Engineer: This site on an archaeal Lrp/AsnC family transcriptional regulator poses a mixed chemical problem. A strand offers backbone hydrogen bonds, while the helices beside it expose aromatic and aliphatic side chains among charged ones. An 81-residue minibinder has to accommodate both.

The target is: MASLETQGTEQAFNKYYKDKIVTAIVGIETDVNRVEAVARSVVGHSYVEDTFIVTGDFDIILKVRFPEFWTLQEFLVDELSKVPGVRSIKTMMVLTTMKDQGKIMME

The starting binder is: MTYEEFKELLKKYLSKEDLERAKRALEEEDLEEIATARVHKGMSDEEIRRAYAFQELAVYLYHLSPKEREKFLKELEEEIQ

The predicted pose of the binder on its target:
């Protein structure tokens, strides 16, 4: 039988993660002259909502949305990390969405 | 995935040292350590899954109170052996 504290932790899990869409910002560094090829390989993926070729510390920035935490892993481990020309991936989980696509999302 | 399956996933990939690392990140309010996972060319699938399991733990803990964090981490640590 779960304790009161265990019940609270399960409630938090259910509230924030079970059957909840996960949003992440993904920064990709590519090999020299591979930026456009890498970008093209990911733009069509259903979980990738936005793809940008950028200047700065990364070459490509993605906004990705997944049905659950674990599907993020599947995309990152099984697909993105294996794209030829990907040198590194920095995955930044969105903790709170304040405004998205011009819409204020949080109170 | 169920709450119990989530806990089993964490135990599969994370060590007691990873739990202490997450606890420290939350105590120090190190948001980059909490919410960021890094993958580099040459990492194995196992290493990559561990990095994301850590991220999932840390982000989950972020939404818990300090008391809830201690309870969850203590229980998880005892189950890791």
């Amino acid at each position: 039988m779960a304790s009161l504290e265990t019940q609270g932790t399960e409630q938090a899990f259910n509230k924030y993660y079970k059957d909840k869409i996960v949003t992440a910002i993904v920064g990709i560094e590519t090999d020299v002259n591979r930026v456009e090829a890498v970008a093209r390989s990911v733009v069509g993926h259903s979980y990738v909502e936005d793809t940008f070729i950028v200047t700065g510390d990364f070459d490509i920035i993605l906004k990705v949305r997944f049905p659950e935490f674990w599907t993020l892993q599947e995309f990152l481990v099984d697909e993105l990390s294996k794209v030829p020309g990907v040198r590194s991936i920095k995955t930044m989980m969105v903790l709170t969405t304040m405004k998205d696509q011009g819409k204020i999302m949080m109170e | 995935m169920t709450y119990e399956e989530f806990k089993e996933l964490l135990k599969k990939y994370l060590s007691k040292e990873d739990l202490e690392r997450a606890k420290r990140a939350l105590e120090e309010e190190d948001l980059e350590e909490i919410a960021t996972a890094r993958v580099h060319k040459g990492m194995s699938d196992e290493e990559i899954r561990r990095a994301y399991a850590f991220q999932e733990l840390a982000v989950y803990l972020y939404h818990l109170s300090p008391k809830e964090r201690e309870k969850f981490l203590k229980e998880l640590e005892e189950e890791i052996q």

Analyst: Every structure and binding outcome here is computed, and none is measured. Each step is compared with the template, meaning the best design so far.

Engineer: The first replacements in the binder are D45→L + Y52→H, in helix 4. D45 touches target V77 and forms a salt bridge with K82. Y52 lies against target Q73, L76 and T91, hydrogen-bonding to T91. Would the pair bind any differently from the template?

Analyst: Yes, more weakly in the prediction, so the template stays. L45 keeps target V77 without the salt bridge, and H52 no longer reaches T91. Either polar loss could contribute.

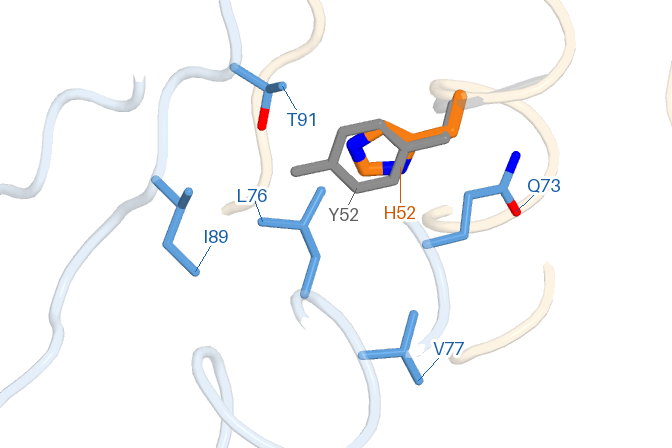
Y52→H near target Q73, L76 and T91, with the old side chain gray, the new one orange and target residues blue. Here and below, any dashes link polar atoms that lie close in one sampled model; some don't hold up in repeat predictions, and the text doesn't count them.

Engineer: What's the outcome of D45→F + Q55→Y? D45 has that salt bridge, while Q55 bonds to the backbone of target T91 and touches M93.

Analyst: A predicted reduction. F45 keeps only target V77, and Y55 touches T91 and M93 but moves its hydrogen bond to the M93 backbone. The rings may not repay the polar pairings they displace.

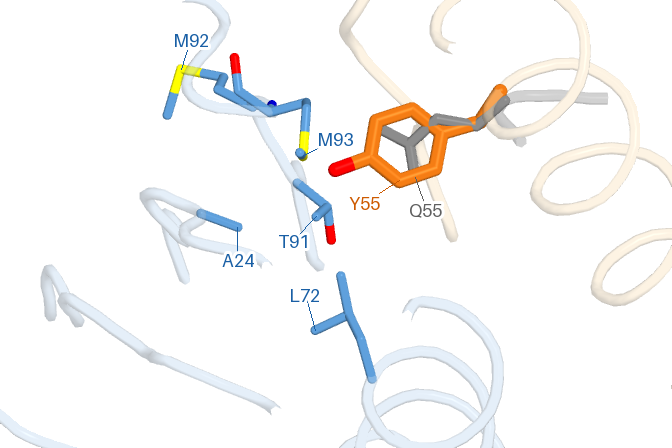
Q55→Y near target T91, M92 and M93.

Engineer: Would Y3→L + T36→S be preferred? Y3 rests on target T9, E10 and F13, with a hydrogen bond to T9, and T36 meets target K90.

Analyst: No, neither design is predicted to bind better, so the template stands. Both new side chains keep those neighbours, though the bond to target T9 goes. It seems dispensable here.

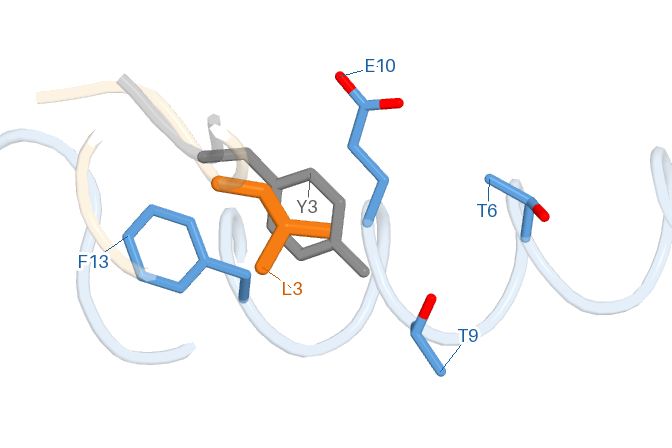
Y3→L near target T9, E10 and F13.

Engineer: Would T36→S + E56→F change binding? T36 sits in a loop against target K90, and E56, in helix 4, touches target F69 and hydrogen-bonds to Q73.

Analyst: Yes, predicted binding is stronger, and this becomes the template. F56 lies against target F69 and Q73, while S36 only grazes the target strand. A ring plausibly suits that aromatic neighbourhood better than a carboxylate, though E56→F is not tested alone.

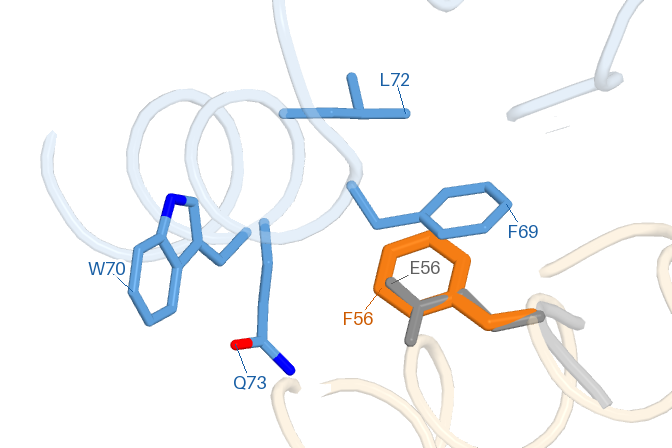
E56→F near target F69, W70, L72 and Q73.

Engineer: What comes of A35→Y + F72→R? A35, in helix 3, just brushes target T91, and F72, in helix 5, rests on target T9.

Analyst: A reduction in computed binding. Y35 reaches target L95 and R72 hydrogen-bonds to T9, but binder Y3 loses its own bond to T9 and binder V59 leaves target M93. The gains may come at the expense of the existing fit.

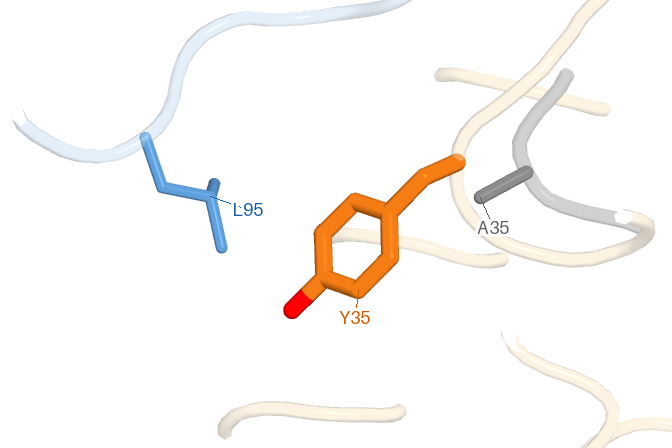
A35→Y near target L95.

Engineer: Would R49→W + V59→N be preferred? In helix 4, R49 contacts target Q73 and V77 and forms a salt bridge with D78, while V59 touches target M93.

Analyst: No, the template is predicted to bind better. W49 covers target Q73, E74 and V77 without the salt bridge. N59 keeps target M93 and adds a backbone hydrogen bond to Y17. Losing the charge pair or placing an amide beside methionine could be the cost.

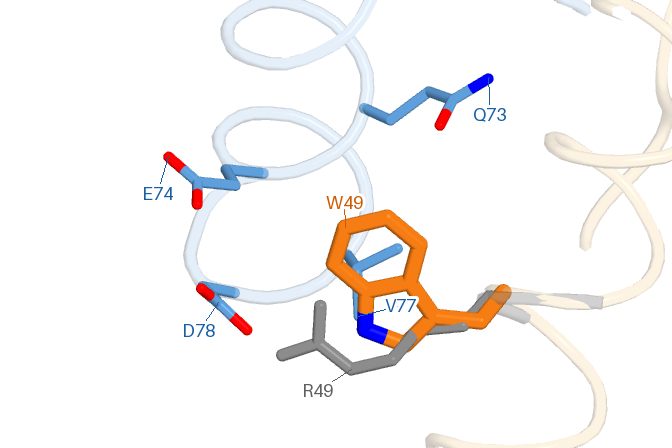
R49→W near target Q73, E74, V77 and D78.

Engineer: Would A35→S + I48→K bind differently? A35 hardly reaches target T91, and I48, in helix 4, leans on target V77.

Analyst: Yes, more strongly by prediction, and both replacements carry forward. K48 keeps target V77 and adds a hydrogen bond to S81, while S35 makes little contact. Lysine may work because its carbon chain preserves packing while its tip reaches a polar partner, but the credit belongs to the pair.

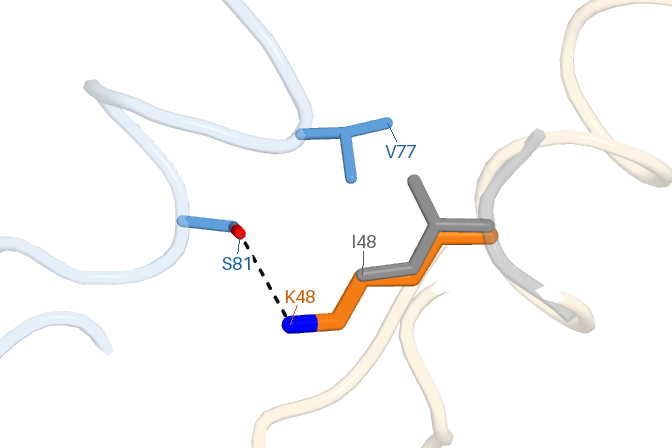
I48→K near target V77 and S81.

Engineer: What's the outcome of Y3→E + K71→E? Y3 still contacts target T9, E10 and F13, and K71, in helix 5, meets target E5 and T6.

Analyst: A predicted reduction. E3 keeps its neighbours and bonds to the backbone of target E10, while E71 merely skims T9. Adding acids near target E5 and E10 is probably unfavorable.

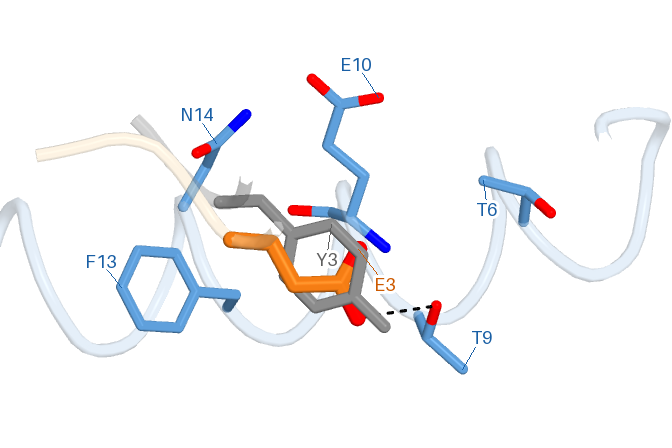
Y3→E near target T9, E10 and F13.

Engineer: Would K41→Y + E75→P be preferred? Loop residue K41 pairs backbones with target R87, and E75 scarcely touches target T6.

Analyst: No, the prediction favors the template. Y41 keeps the backbone bond and leans on target R87, while P75 has no stable contact. Proline may disturb helix 5, although this step cannot separate the two effects.

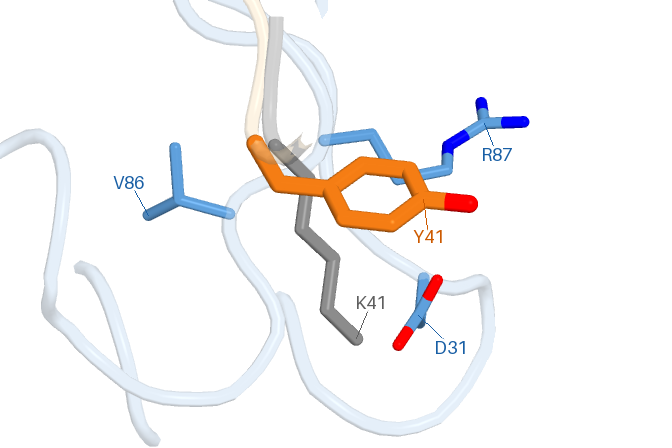
K41→Y near target D31, V86 and R87.

Engineer: Would M1→I + E5→D alter binding? M1 touches target F13, E68, F69 and W70, with a backbone bond to E68. Binder E5 sits near that same acidic residue.

Analyst: Yes, modelled binding weakens. I1 retains only packing against target E68 and W70, and D5 grazes W70. Branched isoleucine may follow this aromatic surface less well than flexible methionine.

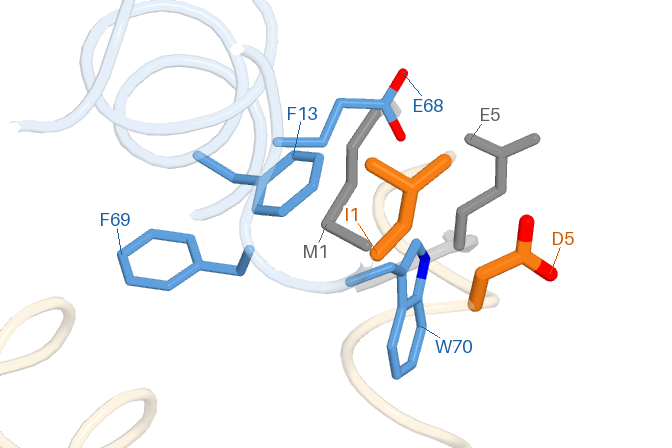
M1→I + E5→D near target F13, E68, F69 and W70.

Engineer: What results from V59→M + K67→Y? V59 contacts target M93, and K67, in helix 5, contacts target E5.

Analyst: A reduction in predicted binding. M59 spreads over target Y17, F69, M93 and L95, but Y67 finds no lasting partner and binder F56 loses target L72. The longer side chain may crowd its neighbours, or the lysine may be missed.

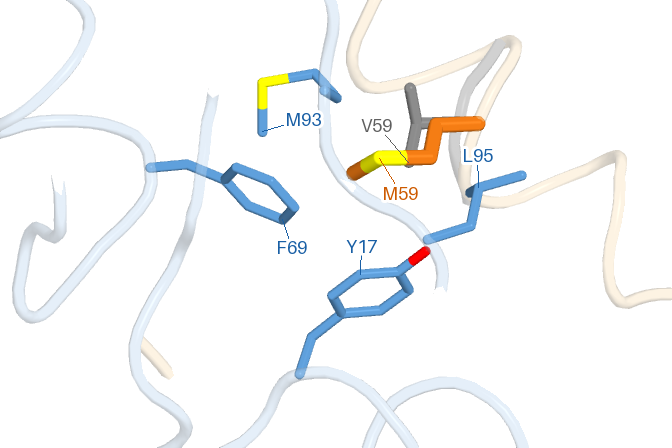
V59→M near target Y17, F69, M93 and L95.

Engineer: Would L9→K + R38→E be preferred? L9, in helix 1, touches target W70. R38, on the binder's strand, forms a salt bridge with target E29 and lies against K90.

Analyst: Yes, it is predicted to bind better and becomes the template. K9 keeps target W70 and E38 keeps K90, without the E29 bridge. Binder F6 and L10 now also reach target W70, and binder Y13 reaches Q73. Closer seating of helix 1 or removal of a positive charge beside target K90 could explain it.

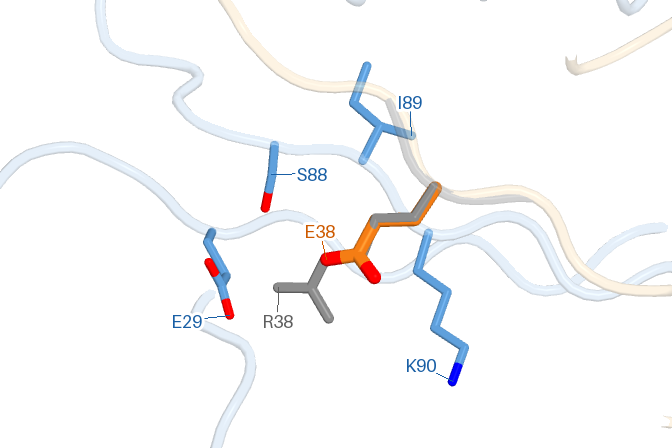
R38→E near target E29 and K90.

Engineer: Would F6→Y + Y60→N bind differently? F6 nestles among target F13, F69 and W70. Y60, in helix 4, touches target F13 and Y17 and bonds to the T9 backbone.

Analyst: Yes, more weakly in the model. Y6 loses target F69, while N60 touches Y17 and F69 but gives up F13 and T9. Both changes may loosen the aromatic packing.

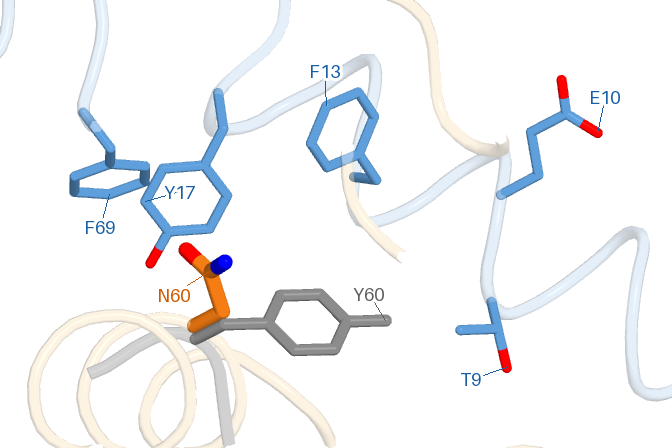
Y60→N near target T9, F13, Y17 and F69.

Engineer: What's the outcome of Y13→F + E68→F? Binder Y13 lies on target W70 and Q73, and binder E68 brushes target G8 and T9.

Analyst: No meaningful predicted shift, so the template stays. Binder F13 keeps both contacts, suggesting the hydroxyl matters little. Binder F68 settles on target Q7, G8 and T9 without evident benefit.

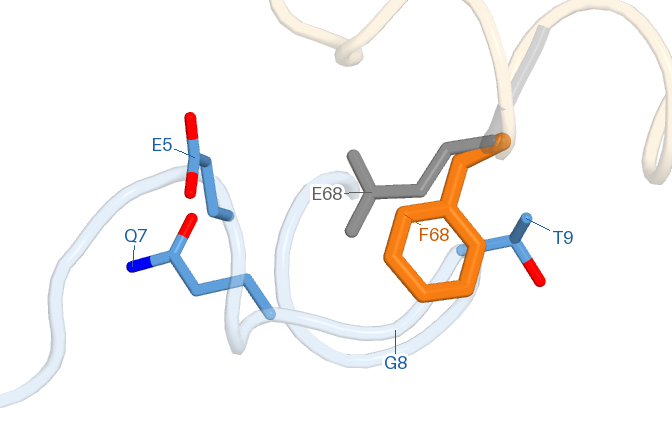
E68→F near target Q7, G8 and T9.

Engineer: Would K9→Y + V39→K be preferred? K9 touches target W70, and strand residue V39 meets target I89 through both packing and a backbone hydrogen bond.

Analyst: No, the template is predicted to bind far better. K39 keeps only the backbone bond. Y9 turns to hydrogen-bond with target Q73, and binder F6, L10 and Y13 all lose W70. Disrupting both hydrophobic patches may explain the large drop.

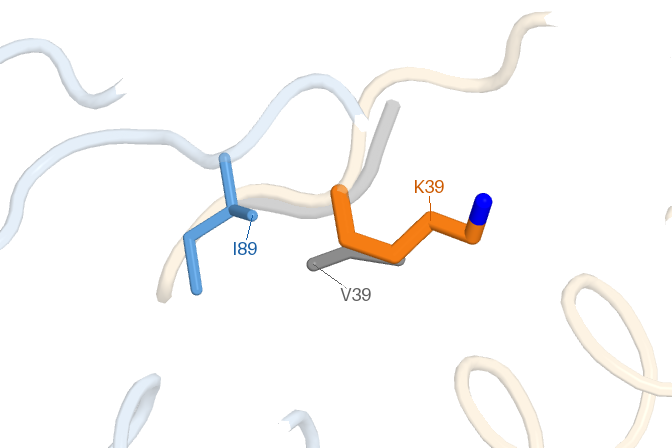
V39→K near target I89.

Engineer: Would V39→I + E75→A make a difference? V39 holds target I89, and E75 now has no persistent contact.

Analyst: Essentially none in predicted binding, and the template stands. I39 preserves both interactions with target I89, and A75 stays off the interface. Position 39 appears to tolerate another branched hydrophobic side chain.

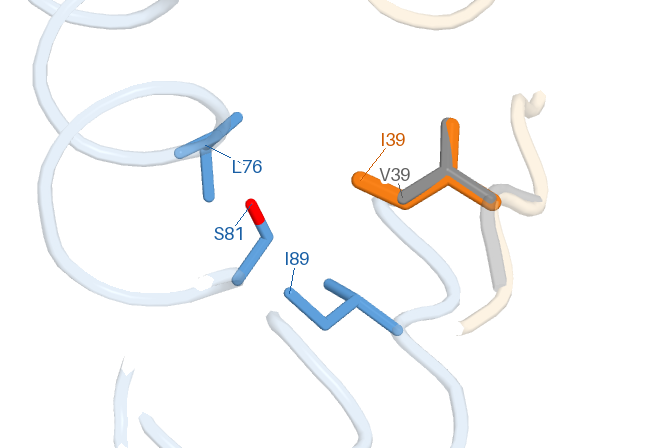
V39→I near target L76, S81 and I89.

Engineer: What comes of K9→V + E38→R? K9 rests on target W70, and E38 on target K90.

Analyst: A computed reduction. R38 restores the salt bridge with target E29, but V9 loses W70 and binder M1 loses packing on target F13, E68 and F69. Valine may be too short, or arginine poorly suited beside target K90.

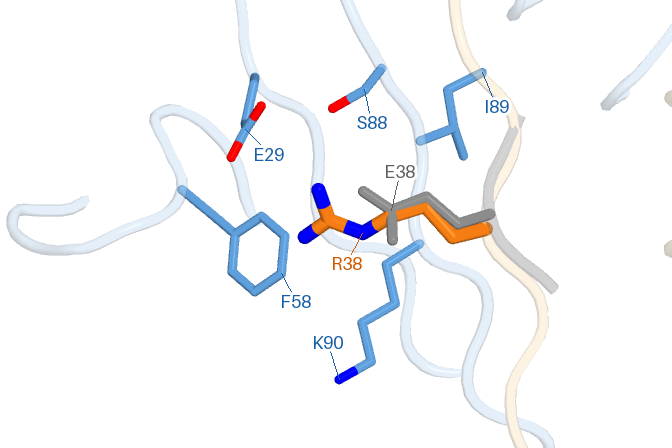
E38→R near target E29 and K90.

Engineer: Would Y52→W + E75→D be preferred? Y52 now lies against target Q73, L76 and V77, and E75 has no regular partner.

Analyst: No, neither is expected to bind better, so the template remains. W52 trades target Q73 for I89 and T91, hydrogen-bonding to T91, and D75 grazes T6. Binder K48 loses target V77, so gains and losses may cancel.

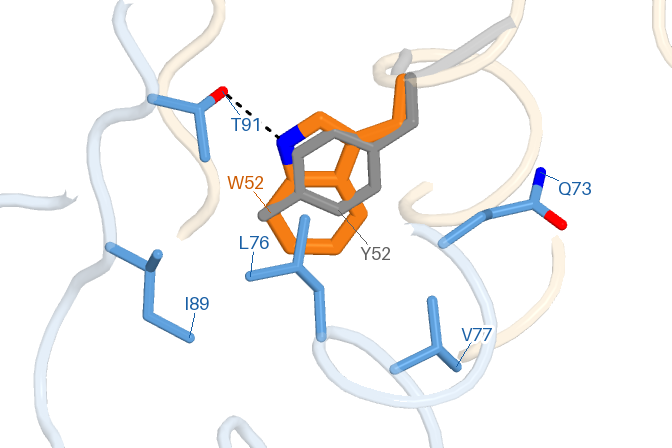
Y52→W near target L76, V77, I89 and T91.

Engineer: Would A53→F + Y60→N bind any differently? A53, in helix 4, touches target W70, and Y60 holds target T9, F13 and Y17.

Analyst: Yes, far more weakly by prediction. F53 contacts target F69 and W70, N60 only skims Y16 and Y17, and binder M1 loses its packing on target F13, E68 and F69. The drop exceeds that of the earlier step containing Y60→N, hinting that a ring at 53 crowds the aromatic cluster.

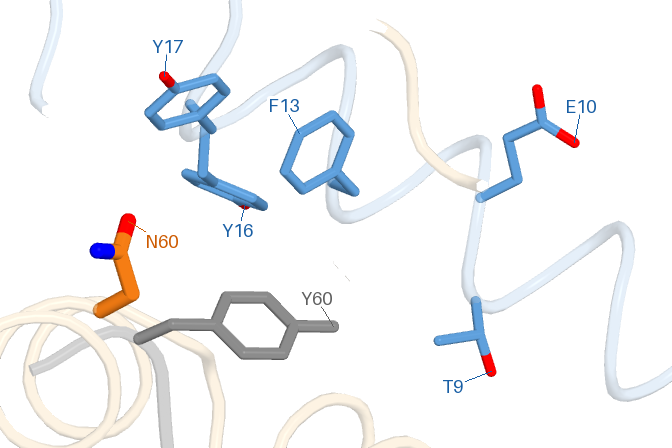
Y60→N near target T9, F13, Y16 and Y17.

Engineer: Which design is best overall?

Analyst: The template carrying L9→K + A35→S + T36→S + R38→E + I48→K + E56→F. It is predicted to bind far better than the start, with a confidently modelled interface.

Its sequence is: MTYEEFKEKLKKYLSKEDLERAKRALEEEDLEEISSAEVHKGMSDEEKRRAYAFQFLAVYLYHLSPKEREKFLKELEEEIQ

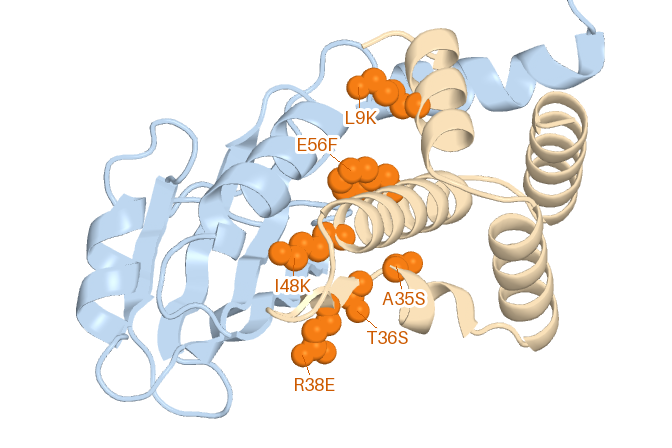
The final complex, with the target pale blue, the binder pale orange and side chains that differ from the start as orange spheres.

Engineer: What does this target want from a binder?

Analyst: The predictions favor hydrophobic cover for target F13, Y17, F69 and W70, supplied by binder M1, F6, L10, F56 and Y60. They also favor a small residue at binder position 53 and a flexible one at 9 that reaches target W70. Along the strand, binder A37, V39 and K41 pair backbones with target T91, I89 and R87, with valine or isoleucine suiting 39 and glutamate suiting 38. At the polar rim, the favored design matches binder D45, K48 and R49 to target K82, S81 and D78, and accepts tyrosine or tryptophan at 52.

Because the replacements come in pairs, these preferences are inferences. The predictions argue against trading the rim's salt bridges for hydrophobic bulk, adding acids near target E5 and E10, putting lysine at binder position 39, or shrinking Y60 to asparagine. Extra contacts at one position are not enough to expect stronger binding, especially when its neighbours lose theirs.